Client: The target is a CopG-family ribbon-helix-helix protein from Hyphomicrobiales. Its site comprises a strand and the helices that follow.

Target: MPETAITVHLGNAEIAALDRHVSTSHSGQTREQVIIEIVARWAAAQMQRSAEPDEGLKPDELNASNDA

Starting 93-residue minibinder: SSKNKGKTLAEKLADLAEAWDELKEESKAAVAAVPDVKDNGEGTLTFILKGASPDISEEEKAKLQRVLQILAEVAVDMVEEEDKLKEKLKKLS

Co-folded model of the target and the binder:
């Protein structure tokens, strides 16, 4: 029970867009899982940028040429 | 003429970065620890932050709400752009 619940609101068009994505992606993800994946990816990237001034993200992915 | 959002994905990402910087480190860690999300219906989603104590201030909760609100909107924009790209690739084949 020691957890914090935060509620957000998406409009009908936004929900429809998520549902279309779920339907066409063939991933088997639910609407919630799509959002969780993006939230986790973005937050992890922010935590890495704060810990490393500029030097890349993950060693294994950097060989894929992450240039601007 | 038909778009009334007022913000692009890039603008939303800039707002998100500002809101994120206002969070305490504990709050950032709670978001990064991959919250659960529950769909309450009618477009309402609830994020369950397991690393955040229920004792956090109302002010910090408001900051978390703003971050998660923008993140959810960004997530939608990102999937829409991904789907548009896939459609373009199909037309090129």
């Amino acid at each position: 029970m020691p957890e914090t619940a935060i509620t957000v609101h998406l409009g009908n068009a936004e929900i429809a867009a998520l549902d279309r994505h779920v339907s066409t992606s063939h991933s088997g993800q639910t609407r919630e899982q799509v959002i969780i994946e993006i939230v986790a990816r973005w937050a992890a990237a922010q935590m890495q940028r704060s810990a490393e001034p500029d030097e890349g993200l993950k060693p294994d992915e950097l060989n894929a040429s992450n240039d601007a | 003429s038909s778009k009334n959002k007022g913000k692009t994905l890039a603008e939303k990402l800039a707002d998100l970065a500002e809101a994120w910087d206002e969070l305490k480190e504990e709050s950032k860690a709670a978001v990064a620890a991959v919250p659960d999300v529950k769909d309450n219906g009618e477009g309402t989603l609830t994020f369950i932050l397991k690393g955040a104590s229920p004792d956090i201030s109302e002010e910090e909760k408001a900051k978390l709400q703003r971050v998660l609100q923008i993140l959810a909107e960004v997530a939608v924009d990102m999937v829409e752009e991904e789907d548009k790209l896939k459609e373009k690739l199909k037309k090129l084949s």

Consultant: The binder pairs its second strand with the target's and lays helices alongside. However plausible, all structures and binding effects here are computed, not measured.

Client: Binder Leu45 pairs with target Val8, and binder Leu16 touches target Trp42. Does the K5N, L16Y, L45Q, L68N variant retain less affinity than the start?

Consultant: Yes, it is predicted to retain less. Strand pairing survives, but binder positions 16 and 20 lose target Trp42. The polar replacements probably suit this greasy surface poorly.

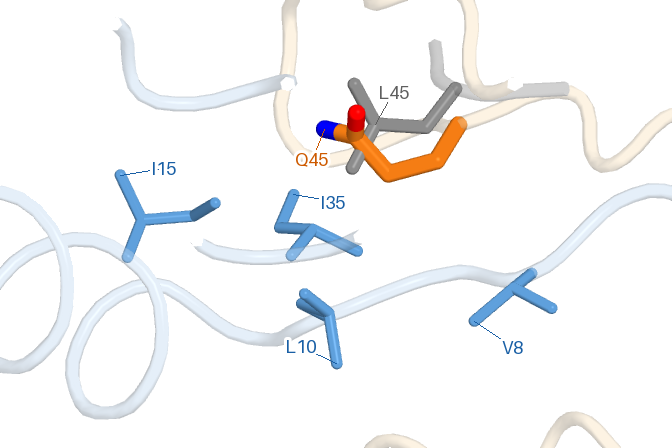
L45Q beside target Val8, Leu10 and Ile35, with the old side chain gray, the new orange and the target's residues blue. Here and below, any dashes link polar atoms that lie close in one sampled model; the description keeps to bonds found in a majority of the models.

Client: Binder Ala32 rests against target Ala43. How does the N4S, A32G, N40E variant bind?

Consultant: About as the start does, in prediction, so the start remains the current lead. Glycine only grazes target Ala43 and Met47, suggesting alanine's methyl is dispensable.

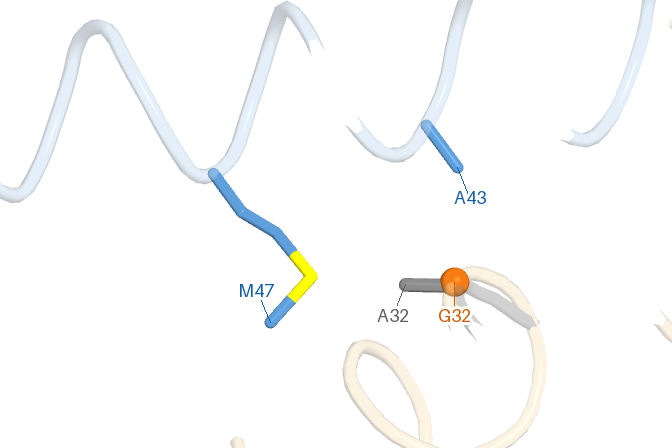
A32G beside target Ala43 and Met47.

Client: Binder Val37 meets target Glu32 and Ile36. Briefly, how do V37R, K50G and D83E change binding?

Consultant: They erode predicted binding, although binder Glu83 adds a hydrogen bond to target Thr24. Arginine keeps valine's partners, so the contacts offer no clear explanation.

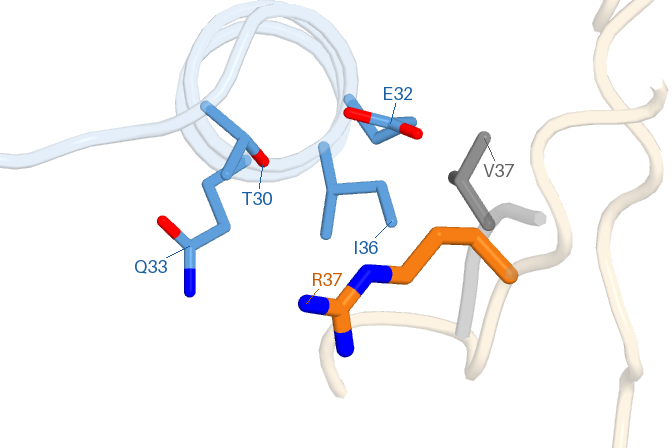
V37R beside target Glu32 and Ile36.

Client: Binder Ala75 touches target Ile38, and binder Asp83 hydrogen-bonds to target His21. Do K50R, P54R, A75R and D83E reduce binding?

Consultant: Yes, modelled binding falls. Binder Arg75 takes over that hydrogen bond as position 83 disengages. Arginine may fit alanine's space poorly, outweighing a new salt bridge from binder Arg50 to target Glu3.

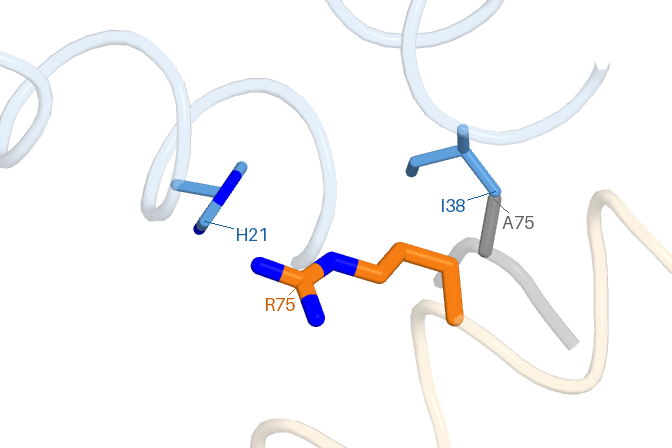
A75R beside target His21 and Ile38.

Client: Binder Leu68 lies against target Ile6. Do L13I, E42Q and L68M leave binding intact?

Consultant: Yes, predicted binding is essentially untouched, and the current lead stays. Methionine keeps that contact, plausibly because it is similarly long and nonpolar.

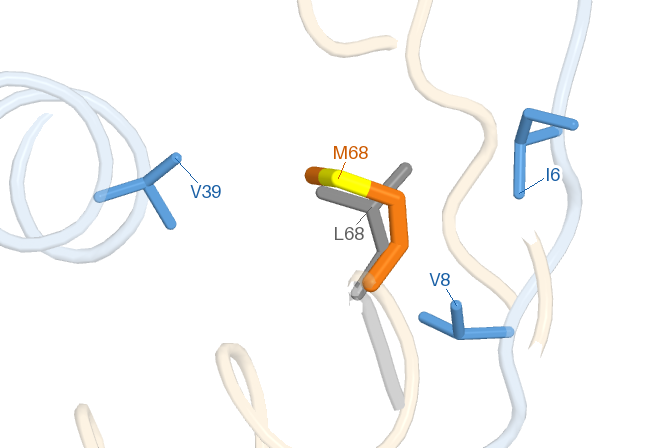
L68M beside target Ile6, Val8 and Val39.

Client: Binder Phe47 contacts target Val8, Ile35 and Val39, while binder Gln69 hydrogen-bonds to target His9's backbone. Are F47Y, L68E and Q69I likely to reinforce the interaction?

Consultant: No, they are expected to undermine it. That hydrogen bond disappears, and tyrosine loses target Val39. Burying a hydroxyl and a charge probably costs too.

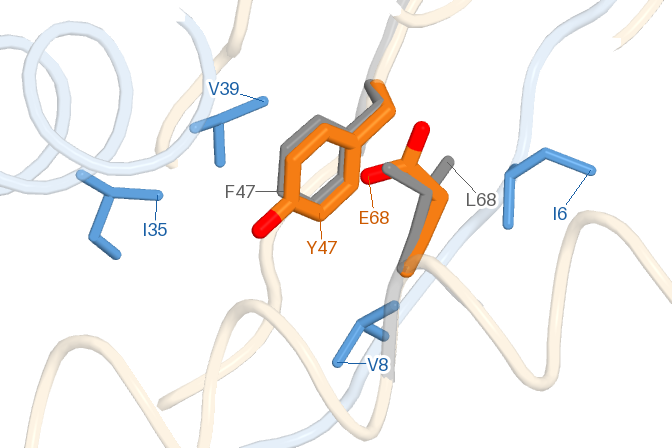
F47Y and L68E beside target Ile6, Val8, Ile35 and Val39.

Client: Binder Val34 touches target Ala40, and binder Val31 grazes target Val39 and Ala43. Does the V31I, V34P, V37I variant retain less affinity?

Consultant: No, it holds more in prediction and becomes the current lead. Binder Ile37 adds target Ile35, binder Ile31 settles against target Ala43, and proline keeps target Ala40. Fuller nonpolar contact may explain it, though no edit is isolated.

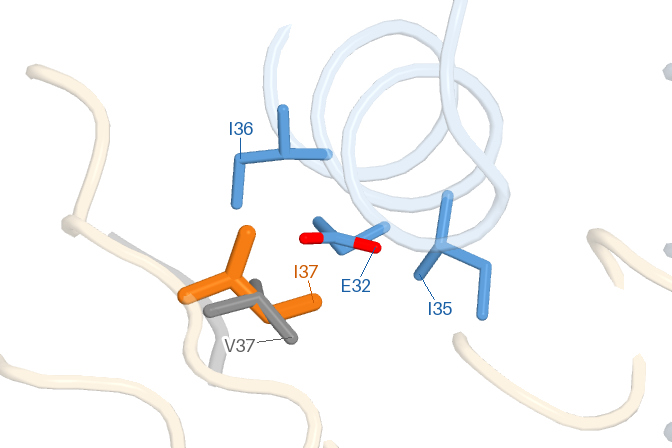
V37I beside target Glu32, Ile35 and Ile36.

Client: Binder Lys28 now touches target Met47, and binder Met78 skims target Ile38. Describe how the L13S, K28E, M78R variant binds.

Consultant: More weakly than the current lead, as modelled. Contact with target Met47 fades, and the new arginine sits near target Arg41, suggesting repulsion.

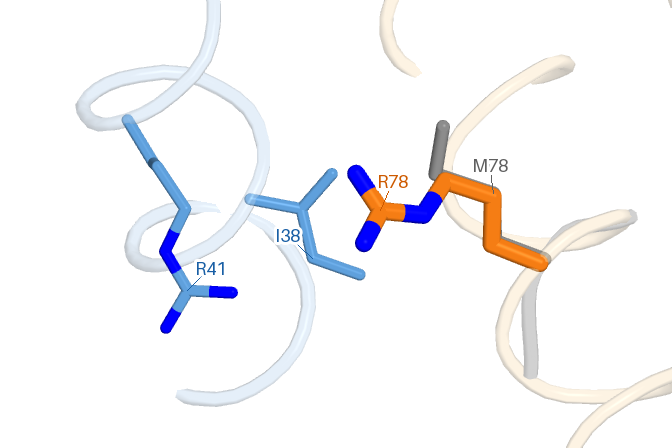
M78R beside target Ile38 and Arg41.

Client: Binder Thr44 brushes the target strand, next to the pairing at binder Leu45. What do A32I, T44Q and L45S do to binding?

Consultant: They erode computed binding. Glutamine gains contact with target Thr7 and His9, but binder Ile31 and Pro34 lose their helix contacts, perhaps displaced by the bulkier position 32. Serine preserves the backbone pairing.

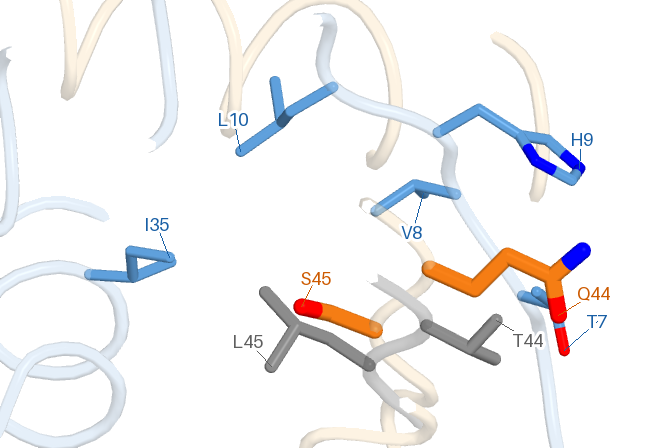
L45S and T44Q beside target Thr7, Val8, His9 and Leu10.

Client: Binder Asp39 forms a salt bridge with target Arg31. Do D39E, L45I, Q69E and V79I reduce binding?

Consultant: Yes, sharply, in prediction. The bridge persists and both isoleucines add contacts, but binder position 69 loses its hydrogen bond to target His9. That may contribute, without clearly explaining so large a drop.

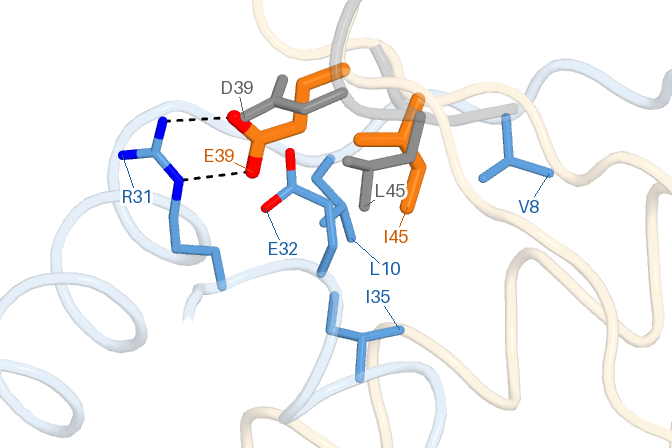
L45I and D39E beside target Val8, Leu10, Arg31 and Glu32.

Client: Binder Thr44 and Ala52 only skim the target strand. Do S2E, A17Q, T44V and A52L leave binding intact?

Consultant: Yes, and predicted binding improves, making this variant the current lead. Binder Val44 meets target His9, binder Leu52 meets target Thr4, and binder Leu45 gains target Leu10. Together they probably cover the strand better.

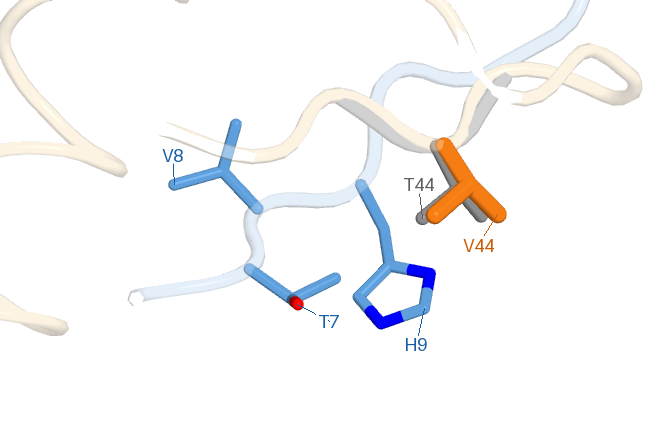
T44V beside target Thr7, Val8 and His9.

Client: Binder Trp20 spans target Trp42, Ala43 and Gln46. Are W20I, K50L, E73T and L92K likely to strengthen the interaction?

Consultant: No, they are predicted to undermine it severely. Isoleucine reaches only target Trp42, apparently too small to replace the broad ring.

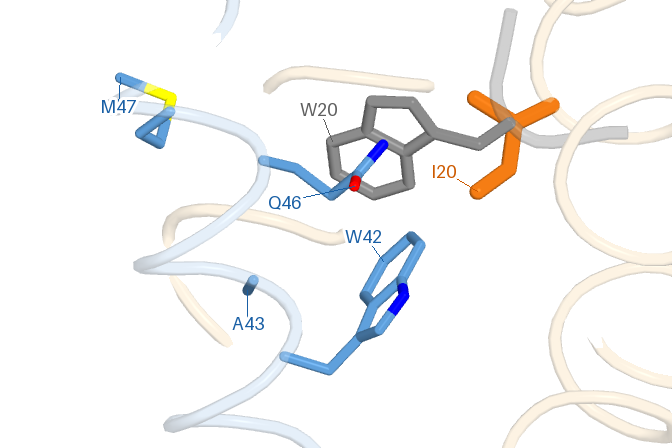
W20I beside target Trp42, Ala43 and Gln46.

Client: Binder Gly43 and Leu49 pair with the backbone of target Leu10 and Thr4, respectively. Does the W20Y, G43S, T46Q, L49R variant retain less affinity?

Consultant: Yes, far less is predicted. No reliable binding arrangement emerges, so new contacts are unknown. Disturbed strand pairing is one possibility.

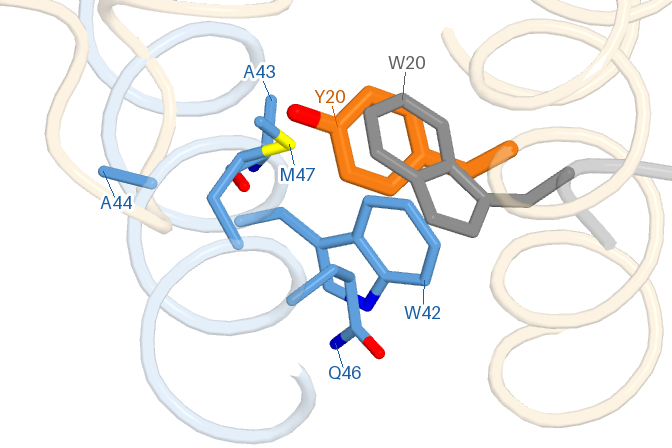
W20Y beside target Trp42, Ala43 and Gln46, with the variant laid onto the earlier design's pose.

Client: Binder Leu71, in the third helix, contacts target Val39 and Trp42. How does the Q17S, A32Q, L71P variant bind?

Consultant: Far more weakly than the current lead, as computed. Proline trades target Trp42 for Ile38 and probably distorts its own helix, while position 32 loosens from target Ala43.

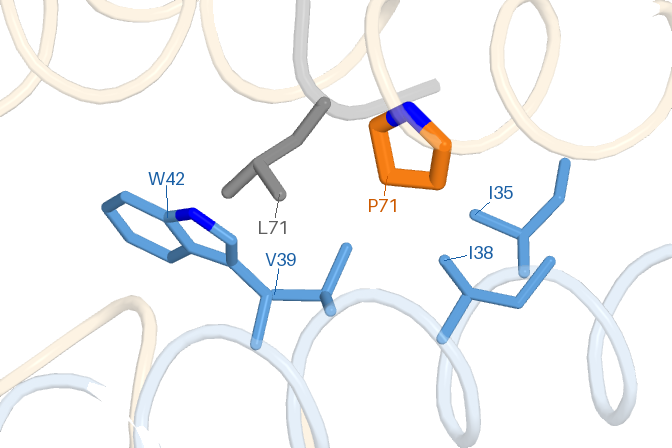
L71P beside target Ile38, Val39 and Trp42.

Client: Binder Pro35 touches target Ile36, and binder Asp39 bridges to target Arg31. Explain briefly how P35A, D39N and L71F change binding.

Consultant: They greatly erode predicted binding. Asparagine swaps the bridge for a hydrogen bond to target Glu32, and alanine scarcely reaches target Ile36. Phenylalanine keeps leucine's partners but may crowd them.

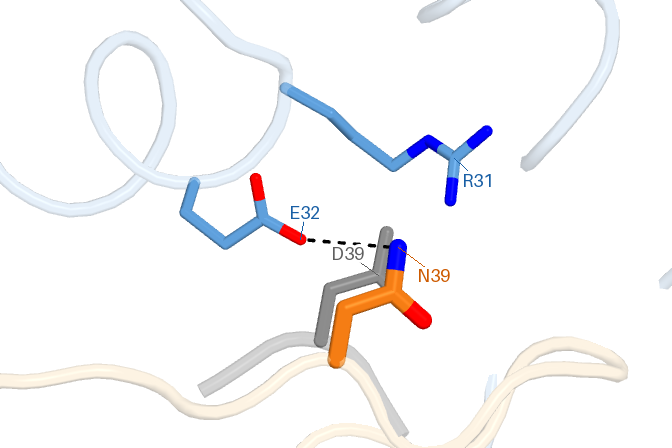
D39N beside target Arg31 and Glu32.

Client: Binder Leu45 nestles against target Val8 and Leu10, which binder Ala72 grazes. Do L16V, L45D, L68V and A72R reduce binding?

Consultant: Yes, modelled binding drops steeply, and the binder cannot be placed with confidence. Two charges facing that nonpolar patch are a plausible cause.

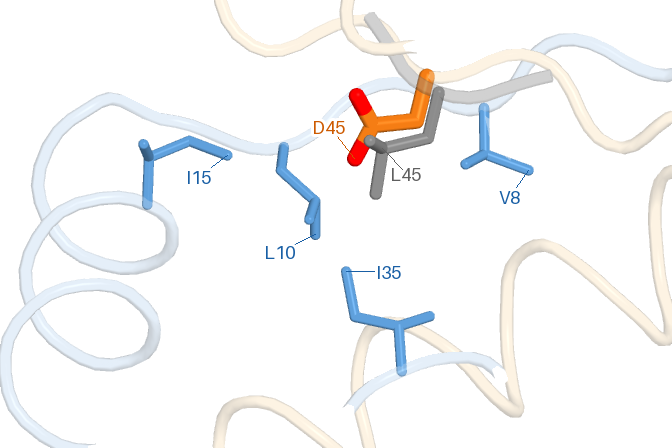
L45D beside target Val8, Leu10, Ile15 and Ile35.

Client: Binder Val76 touches target Glu14 and Leu18. Do W20Y, K50H, L71Y and V76K leave binding intact?

Consultant: No, they badly impair predicted binding. Lysine loses target Leu18, binder Tyr20 misses target Ala43, and binder Phe47 loses target Ile36 and Val39, suggesting a loosened hydrophobic core.

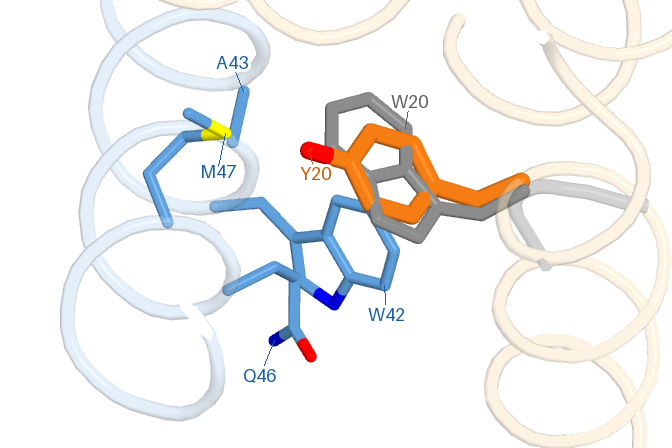
W20Y beside target Trp42, Ala43 and Gln46, with the old binder laid onto the new pose.

Client: Binder Gly43 and Leu45 hold the target strand, and binder Trp20 a target helix. Are W20L, G43Y and L45M likely to reinforce the interaction?

Consultant: No, it is expected to be much weaker. Tyrosine and methionine add contacts, but leucine keeps only target Trp42, and binder Phe47 loses target Ile35 and Ile36. Those losses probably outweigh the gains.

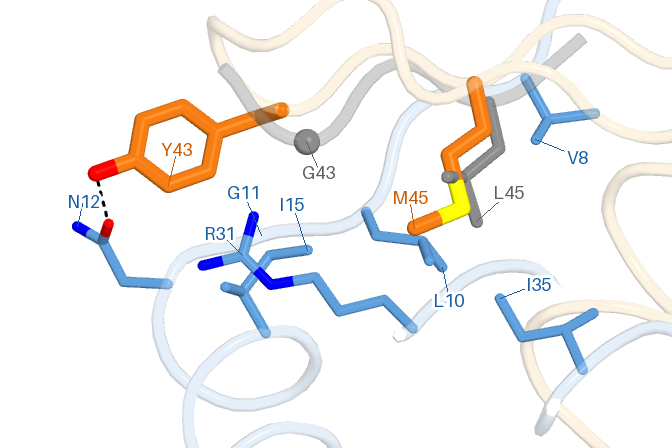
L45M and G43Y beside target Leu10, Asn12, Arg31 and Ile35.

Client: Which design is best overall?

Consultant: The one carrying V31I, V34P and V37I plus S2E, A17Q, T44V and A52L. It is predicted to bind far better than the start, with a confidently modelled interface.

Final design: SEKNKGKTLAEKLADLQEAWDELKEESKAAIAAPPDIKDNGEGVLTFILKGLSPDISEEEKAKLQRVLQILAEVAVDMVEEEDKLKEKLKKLS

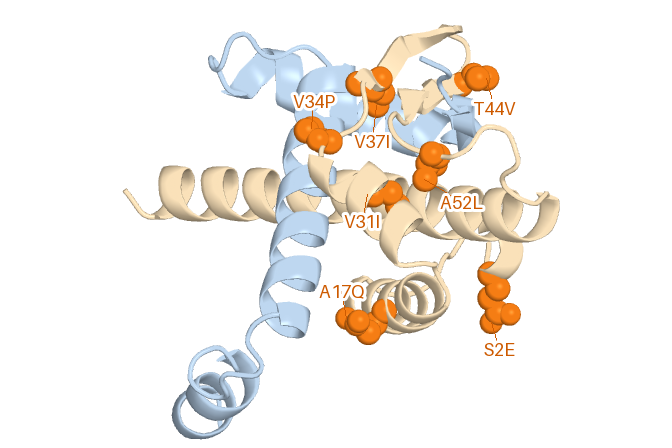
The final complex, target pale blue and binder pale orange, with side chains that differ from the start as orange spheres.

Client: What does this target want from a binder?

Consultant: The predictions favor backbone pairing through binder Gly43, Leu45, Phe47 and Leu49, with nonpolar side chains covering the target's strand and helices. On the binder, that means Ile37, Val44 and Leu52, and leucine or methionine at 68. They also favor keeping the binder's broad Trp20 and aliphatic Leu71 against target Trp42, its Asp39 by target Arg31, and its Gln69 bonded to target His9's backbone.

They disfavor polar or charged groups at binder positions 45 and 68, smaller residues at 20, proline or aromatics at 71, and positive charge near target Arg41. Even nonpolar replacements for binder Leu45 appear only in losing variants, so extra contacts alone are no guarantee. Because the edits come in groups, each preference remains an inference.